The site on HPr, a phosphocarrier protein from Planctomycetia, posed a problem of mixed chemistry. Exposed methionine and leucine side chains lay beside loop backbone, a histidine and charged residues, so a binder had to cover a nonpolar surface while still offering partners to the polar groups around it. All structures and binding effects described here were computed, and none was measured.

Target sequence: MKQTAPKYTKRVILTNEDGLHMRPATMIYECAAKFQSEVELEANGRVVGTHSVMELLLLAAIKGTVITVSAEGPDCEDAVNTIVDLISSEFPY

Starting design, a 76-residue minibinder: SLKKEVIELYDELISRLKRMEDATKSKEDREYLKNLRKNVTASKKDFEKGDPSKKELEDRKNMVKEFIVKLPHLLQ

In silico complex, binder last:
């Protein structure tokens, strides 16, 4: 019998002035690719994966948008926490 | 130049988003398109400041083209 993979979820507010444009979307894409867990972001009634930068742009998240970050897999807590920290620190580079 | 081509594609994408926004009656859909246009505009401005490699230019060109192709399906 197959067990459900571990799942973890956090919410974070996007605070960067220019919103989730190409550069921050690329940073999320690259960050999520380091983890084995499947990551999803939810905002504005839409759920997107992290498999393409364009998919992330389609969230249309702006300053003040609440983003729900979820991950399912063996490193789900680390994946969510790292992506939430990236967002809450306003995408340092 | 390839950078100029990408800028022109960004301008086309932004223009199309604005036309969709103006034609859309739903308040929620109009706000979504406005926010998307704002974020695409920020993406263009950031791109203009950079000095991207040829590979980065080609990747961005393809991504913006794909975005334009997907526009008719955004509000489904």
């Amino acid at each position: 019998m197959k067990q459900t993979a571990p799942k973890y979820t956090k919410r974070v507010i996007l605070t960067n002035e220019d919103g989730l444009h190409m550069r921050p979307a690329t940073m999320i894409y690259e960050c999520a690719a380091k983890f084995q867990s499947e990551v999803e972001l939810e905002a504005n009634g839409r759920v997107v994966g992290t498999h393409s930068v364009m998919e992330l742009l389609l969230l249309a998240a702006i300053k003040g948008t609440v983003i729900t970050v979820s991950a399912e897999g063996p490193d789900c807590e680390d994946a969510v926490n790292t992506i939430v920290d990236l967002i809450s620190s306003e995408f340092p580079y | 130049s390839l950078k100029k081509e990408v800028i022109e594609l960004y301008d086309e994408l932004i223009s199309r988003l604005k036309r969709m926004e103006d034609a859309t009656k739903s308040k929620e859909d109009r706000e979504y398109l406005k926010n998307l246009r704002k974020n695409v505009t920020a993406s263009k401005k950031d791109f203009e400041k950079g000095d991207p490699s040829k590979k980065e230019l080609e990747d961005r060109k393809n991504m913006v083209k794909e975005f334009i192709v997907k526009l008719p399906h955004l509000l489904q």

The starting design met HPr mainly through its second and third helices and the loop that followed them. Every mutation below was made in the binder, target residues are labelled HPr, and each variant was built on, and compared with, the best design so far.

The first variant was Leu36→Tyr + Asn39→Arg. Leu36 had rested on HPr Leu58 and Ala60, while Asn39 had touched HPr Leu20 and hydrogen-bonded to the backbone of HPr Ala61. Predicted affinity was far lower, and no reliable bound arrangement emerged. Two larger side chains a helical turn apart may have overcrowded the interface.

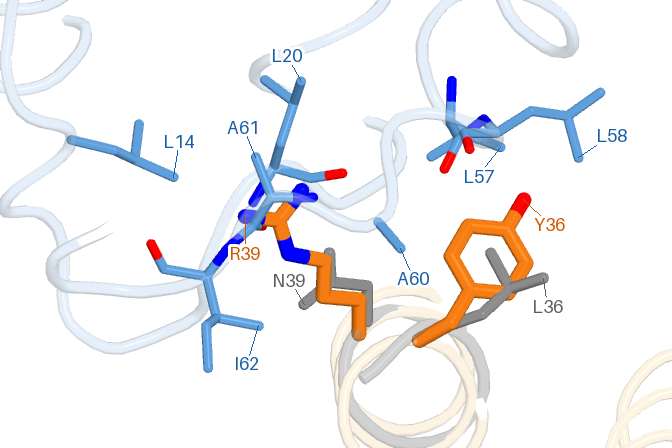
Leu36→Tyr + Asn39→Arg overlaid on the earlier design's pose near HPr Leu20, Leu58, Ala60 and Ala61, with old side chains gray, new ones orange and target residues blue. Throughout, dashed lines are the polar contacts of just the one model drawn; the discussion ignores those that don't recur across predictions.

In Tyr32→Phe + Lys38→Glu, the tyrosine had lain against HPr Arg46, Leu58 and Ala60, hydrogen-bonding to the Leu58 backbone, and the lysine had only grazed HPr Ile62. Computed binding went down. Phe32 kept HPr Arg46 and Ala60 but lost Leu58, and Glu38 made no lasting contact. The missing hydroxyl was a likely cause, since phenylalanine cannot supply that hydrogen bond.

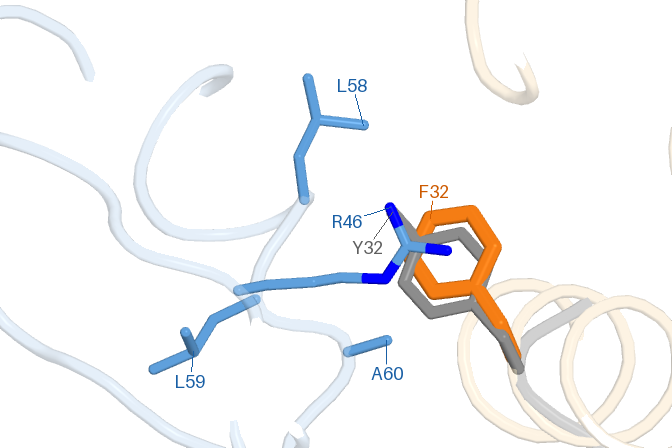
Tyr32→Phe beside HPr Arg46, Leu58 and Ala60.

Tyr32→Glu + Phe67→Leu replaced the same tyrosine along with a ring that had covered HPr Met54, Leu57 and Leu58. Predicted affinity fell sharply, and the complex could not be modelled with confidence. Although glutamate might in principle pair with HPr Arg46, it probably could not replace a ring lying on nonpolar surface.

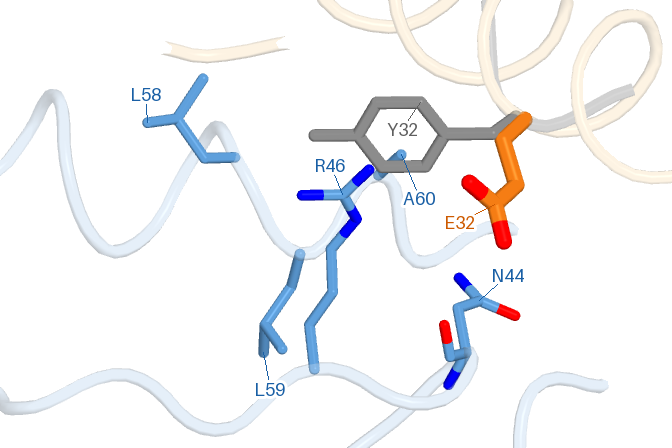
Tyr32→Glu overlaid on the earlier design's pose near HPr Arg46, Leu58 and Ala60.

Lys38→Gln + Ser43→Tyr altered the peripheral lysine and a serine that had sat against HPr Met22 and hydrogen-bonded to its backbone. Computed binding went down steeply. Gln38 stayed clear of the target. Tyr43 bonded instead to the HPr Leu20 backbone and touched HPr His21 and Leu57, while binder Asn39 and Ala42 lost packing along that loop, suggesting that the ring wedged its neighbours away.

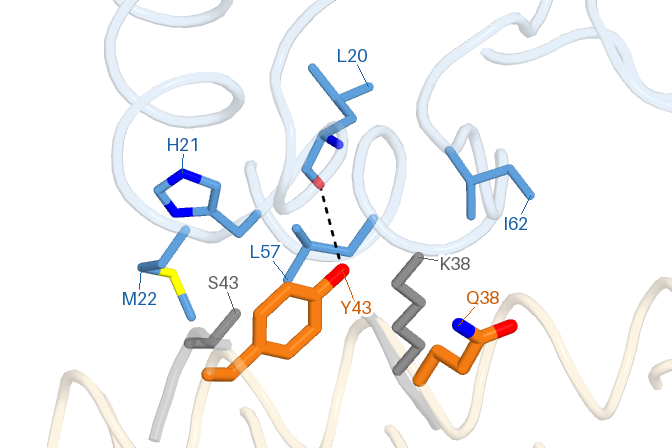
Lys38→Gln + Ser43→Tyr with HPr Leu20, His21, Met22, Leu57 and Ile62.

Ser43→Ala + Phe67→Leu removed the serine hydroxyl at HPr Met22 and shrank the side chain over HPr Met54, Leu57 and Leu58. Predicted affinity was lower. Ala43 still touched HPr Met22 but without the hydrogen bond, Leu67 no longer reached HPr Leu57, and the salt bridge from binder Asp46 to HPr Arg23 disappeared. The polar losses may have been responsible, though neither mutation was tested alone.

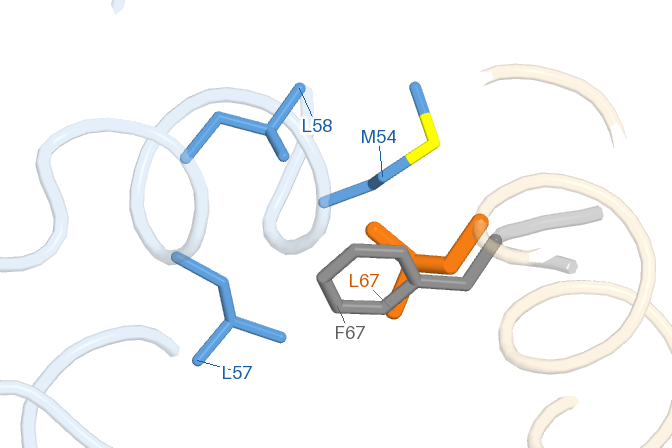
Phe67→Leu facing HPr Met54, Leu57 and Leu58.

Tyr32→Ile + Glu66→Val exchanged the tyrosine at HPr Arg46, Leu58 and Ala60, and a glutamate that had leaned on HPr Met54. A large drop in computed binding followed. Ile32 retained only HPr Arg46, and Val66 scarcely reached HPr Met54. Both branched side chains appeared too short, so their hydrophobicity found little to cover.

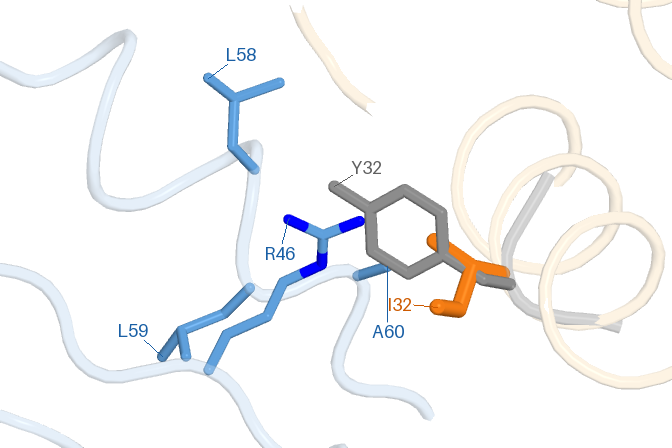
Tyr32→Ile near HPr Arg46, Leu58 and Ala60.

Pro52→Tyr + Phe67→Val changed a loop proline with no stable target contact and the ring on HPr Met54, Leu57 and Leu58. Predicted affinity was higher, and both mutations were carried forward in the new best design so far. Tyr52 remained off the interface and Val67 touched only HPr Met54, but binder Leu36 now reached HPr Leu57 and binder Asn39 reached HPr His21. The smaller residue may have let the second helix settle closer, although an effect of Tyr52 on the binder's own fold could not be excluded.

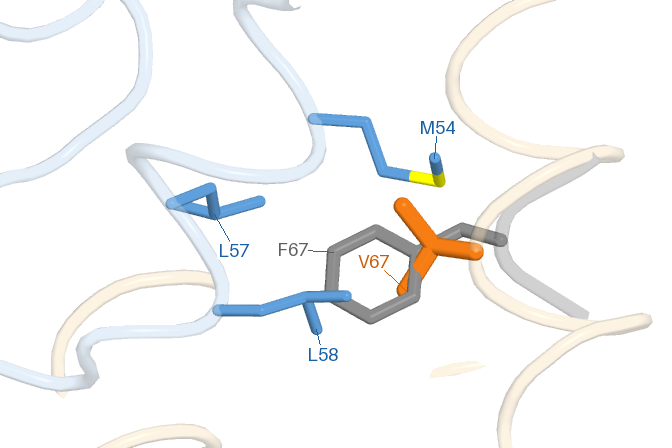
Phe67→Val facing HPr Met54, Leu57 and Leu58.

In Asn39→Leu + Leu75→Asn, the asparagine had lain along HPr Gly19, Leu20 and His21 and bonded to the HPr Ala61 backbone, whereas the leucine had merely brushed HPr Arg46. Computed binding was essentially unchanged, and neither mutation was kept. Leu39 gave up the hydrogen bond but added packing on HPr Ala60, Ala61 and Ile62, perhaps an even trade. Asn75 had no persistent target contact.

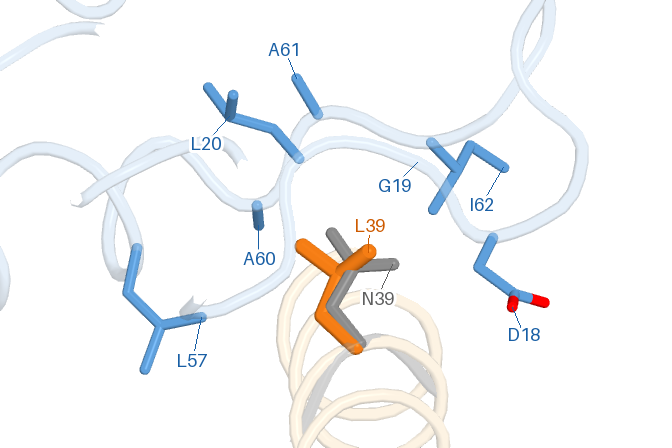
Asn39→Leu among HPr Gly19, Leu20, Ala60, Ala61 and Ile62.

Met63→Trp + Leu74→Gln involved a methionine on HPr Met22 and Val53, and a leucine that had touched HPr Leu58 while its backbone bonded to HPr Arg46. Predicted affinity came out lower. Trp63 extended to HPr Thr26, and Gln74 preserved the leucine's contacts, so the contacts did not explain the decline. The indole's bulk or a polar amide against HPr Leu58 may have been costly.

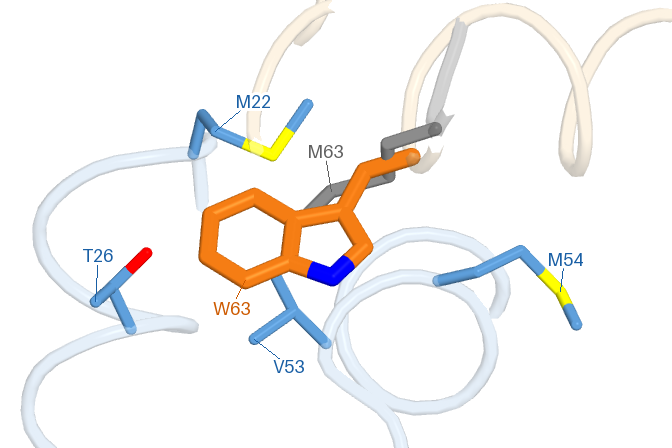
Met63→Trp with HPr Met22, Thr26 and Val53.

Asn35→Lys + Asn39→His replaced one asparagine touching HPr Ile62 and another bridging the HPr Gly19–His21 loop and Ala61. Computed binding went down markedly, with no dependable placement of the binder. A rigid imidazole may have fitted poorly between the target loops, though the lysine could also have contributed.

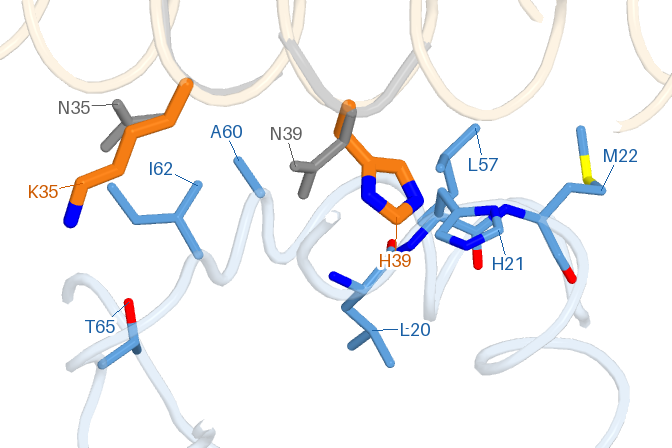
Asn35→Lys + Asn39→His overlaid on the earlier design's pose near HPr Leu20, His21, Ala60 and Ile62.

Asn39→Asp + Asp46→Gln moved a negative charge along the second helix. Asn39 had bonded to the HPr Ala61 backbone, and Asp46 had touched HPr His21 and formed the salt bridge with HPr Arg23. Predicted affinity was much lower, and the bound geometry was uncertain. Aspartate cannot donate a hydrogen bond to a backbone carbonyl, and its charge was probably unwelcome beside HPr Leu20.

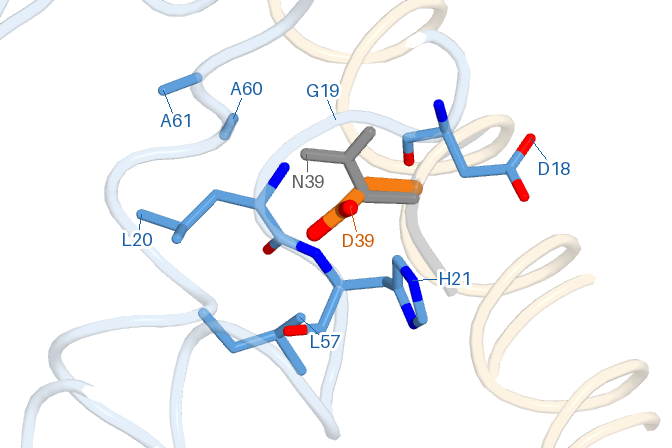
Asn39→Asp overlaid on the earlier design's pose near HPr Asp18, Leu20, His21 and Ala61.

Tyr10→Phe + Asp46→Gln paired the same mutation of the aspartate at HPr His21 and Arg23 with that of a tyrosine just within reach of HPr Met22. Computed binding went down. Phe10 packed against HPr Met22, and Gln46 touched both HPr His21 and Arg23 but could form no salt bridge. Contact alone seemed not to substitute for complementary charge.

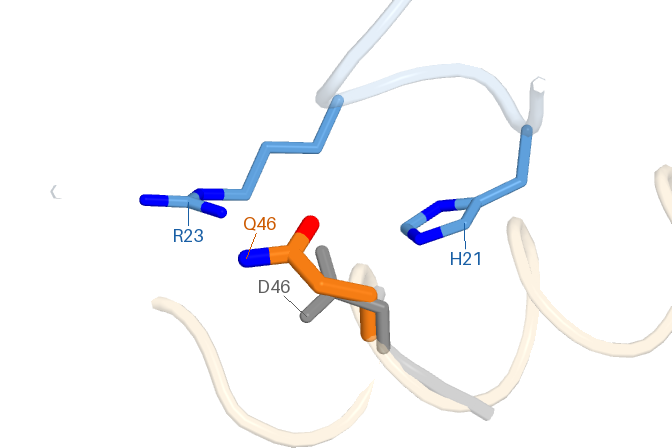
Asp46→Gln beside HPr His21 and Arg23.

In Leu36→Val + Asn39→Ile, the leucine had covered HPr Leu57, Leu58 and Ala60, and the asparagine had linked the HPr Gly19–His21 loop to Ala61. The result was a lower predicted affinity. Val36 only skimmed HPr Leu58 and Ala60, while Ile39 kept the loop contacts and added HPr Ala60 and Ile62 but lost the hydrogen bond. Valine was probably too short to cover the nonpolar patch.

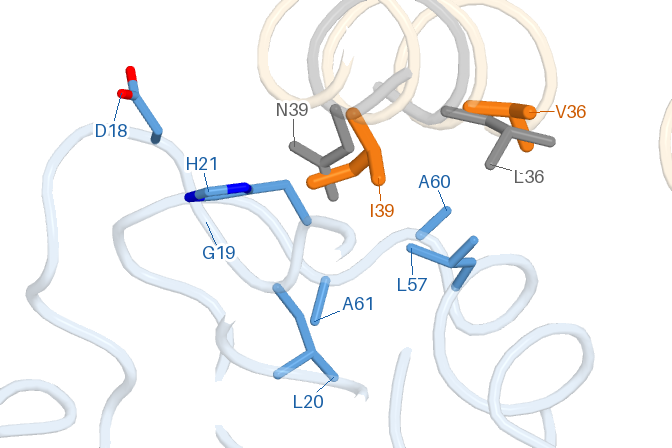
Leu36→Val + Asn39→Ile with HPr Leu20, His21, Leu57 and Ala60.

Asn39→His + Asp46→Glu enlarged the residues bonded to HPr Ala61 and Arg23, respectively. Computed binding went down substantially. His39 kept the backbone hydrogen bond and packed more widely, but Glu46, though still next to HPr Arg23, lost the salt bridge and the contact with HPr His21. The ion pair may have required aspartate's shorter reach, and histidine's added contacts may have reflected crowding.

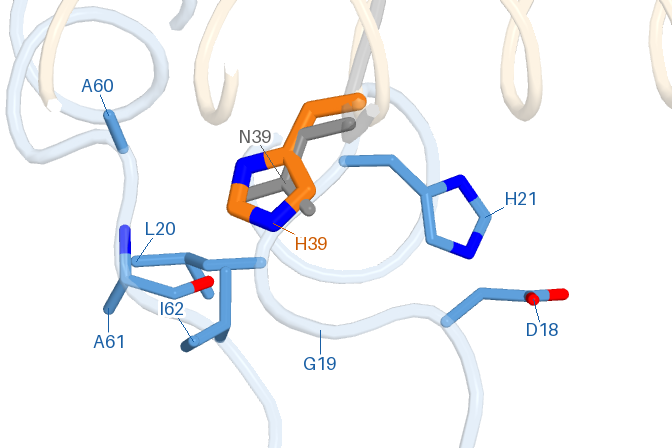
Asn39→His among HPr Gly19, Leu20, His21, Ala61 and Ile62.

Met63→Thr + Leu74→Ile changed the methionine on HPr Met22 and Val53 and the leucine at HPr Arg46 and Leu58. Computed binding went up, and this variant became the best design so far, keeping both mutations. Thr63 held the earlier contacts and added HPr Met54, while Ile74 matched leucine's. Binder Tyr10, Glu66 and Lys70 gained packing on HPr Met22, Met54 and Leu58, respectively. A compact residue at 63 may have allowed the third helix to lie closer, but the two mutations were not separated.

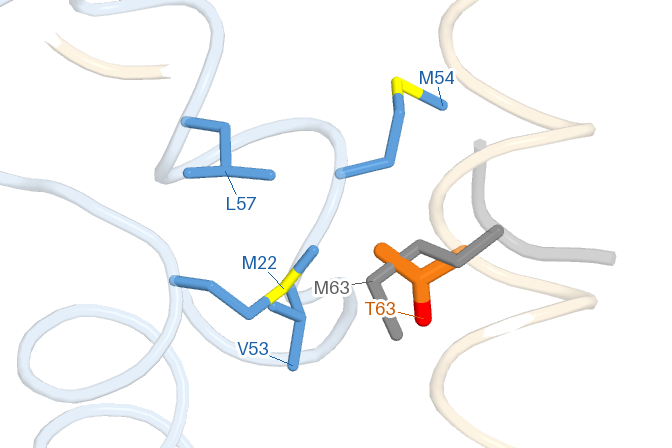
Met63→Thr with HPr Met22, Val53 and Met54.

Asn39→Ile + Gly50→Asn replaced the asparagine bonded to HPr Ala61 and a loop glycine that had made no regular target contact. Predicted affinity stayed about level, and the pair was not retained. Ile39 again exchanged its hydrogen bond for packing on HPr Ala60 and Ile62, and Asn50 hydrogen-bonded to HPr Arg23. Unless that new bond masked a loss, isoleucine was tolerated, pointing to Leu36→Val as the costlier mutation in the earlier pairing.

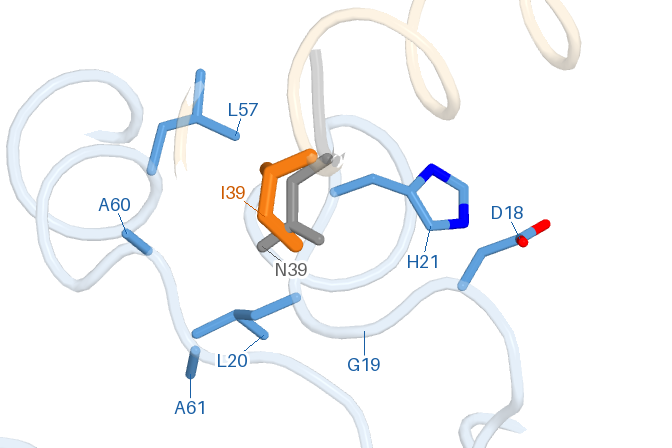
Asn39→Ile among HPr Gly19, Leu20, His21 and Ala60.

Tyr32→Met + Val67→Phe altered the tyrosine on HPr Arg46, Leu58 and Ala60 and restored a ring where valine had touched HPr Met54. Predicted affinity was far lower. Met32 lacked the backbone hydrogen bond and the HPr Ala60 contact. Phe67 regained HPr Leu57 and Leu58, but binder Leu36, Asn39 and Thr63 each lost some packing. Loss of the tyrosine and renewed bulk at 67 may both have counted.

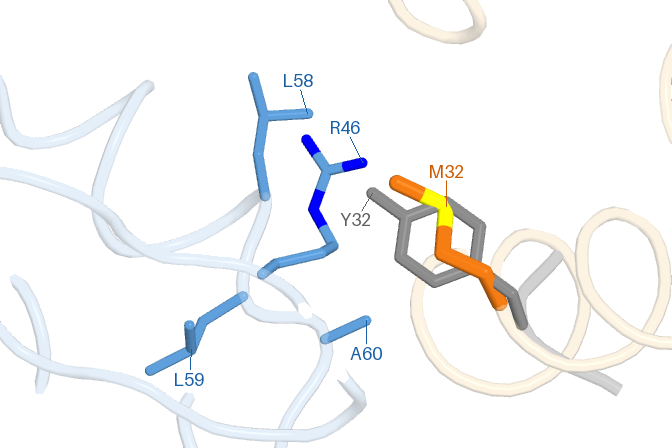
Tyr32→Met beside HPr Arg46, Leu58 and Ala60.

Ser43→Val + Ile74→Trp replaced the serine bonded to the HPr Met22 backbone and the isoleucine at HPr Arg46 and Leu58. Computed binding went down severely, and no trustworthy complex was obtained. Valine could not make the serine's hydrogen bond, and tryptophan may have been too large to sit against HPr Leu58.

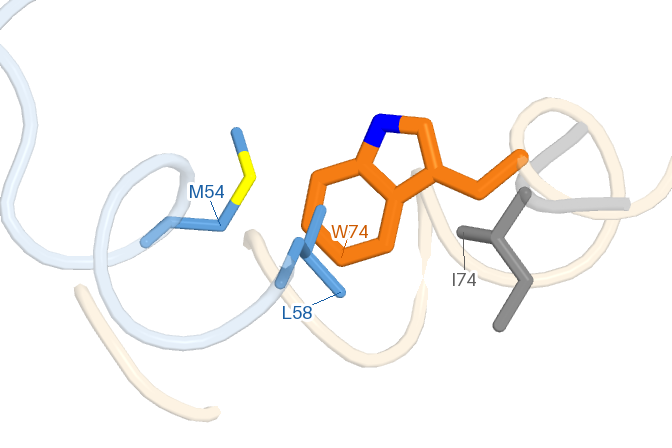
Ile74→Trp overlaid on the earlier design's pose near HPr Met54 and Leu58.

In Ala42→Ser + Lys70→Pro, the alanine had touched HPr Asp18 and His21, and the lysine had stretched across HPr Met54 and Leu58. Predicted affinity was much lower. Ser42 kept alanine's contacts, but Pro70 hardly reached either target residue, and binder Thr63 lost HPr Met54. Proline, which lacks a backbone NH, probably disturbed the third helix as well as removing the lysine's long aliphatic stem.

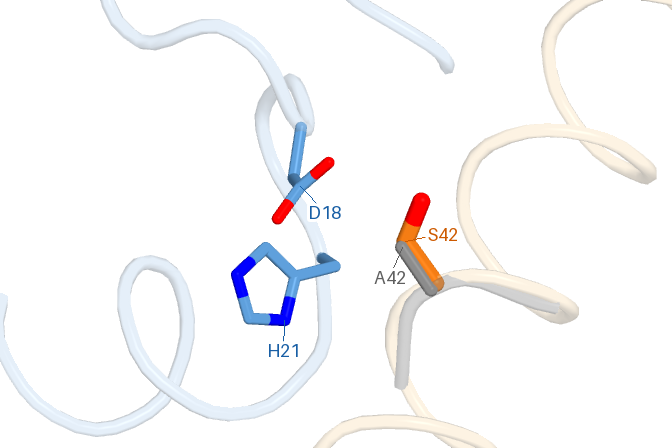
Ala42→Ser beside HPr Asp18 and His21.

The best design overall carried Pro52→Tyr + Met63→Thr + Phe67→Val + Leu74→Ile. Its predicted affinity was higher than that of the starting design, and its interface was modelled with confidence.

Final design: SLKKEVIELYDELISRLKRMEDATKSKEDREYLKNLRKNVTASKKDFEKGDYSKKELEDRKNTVKEVIVKLPHILQ

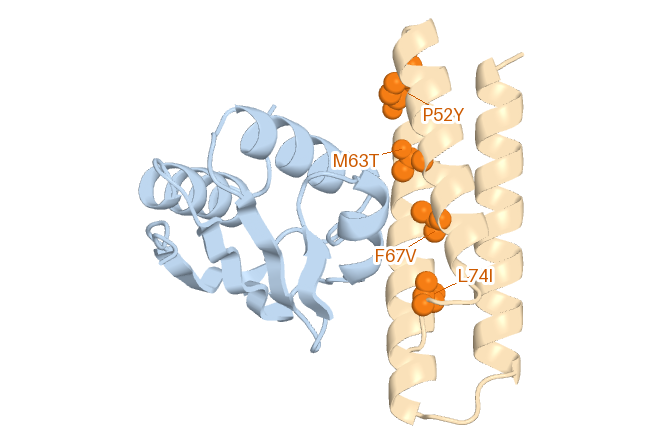
The whole final complex, with HPr pale blue, the binder pale orange and the side chains that differ from the start as orange spheres.

Taken together, the predictions favored precisely placed polar groups around closely fitting nonpolar contacts, although paired mutations left each assignment an inference. On the binder's second helix they favored Tyr32, with a ring to cover HPr Arg46, Leu58 and Ala60 and a hydroxyl for the Leu58 backbone; Leu36, long enough to reach the same nonpolar patch; the small Ser43, bonded to the HPr Met22 backbone; and Asp46, paired with HPr Arg23. Every variant replacing one of these had lower predicted affinity. Position 39 appeared to accept either asparagine, bonded to HPr Ala61, or an aliphatic leucine or isoleucine.

Over HPr Met22, Val53 and Met54, the predictions favored compact binder residues, Thr63 and Val67, with the longer Glu66 and Lys70 lying across the edge and a medium aliphatic residue at 74 against HPr Leu58. They disfavored variants with large rings at binder positions 36, 43, 63 or 74, with histidine or a charged residue at 39, or with proline within the third helix. Additional contacts did not by themselves raise computed binding, which tended to go down when the bonds from Tyr32, Ser43 or Asp46 were lost.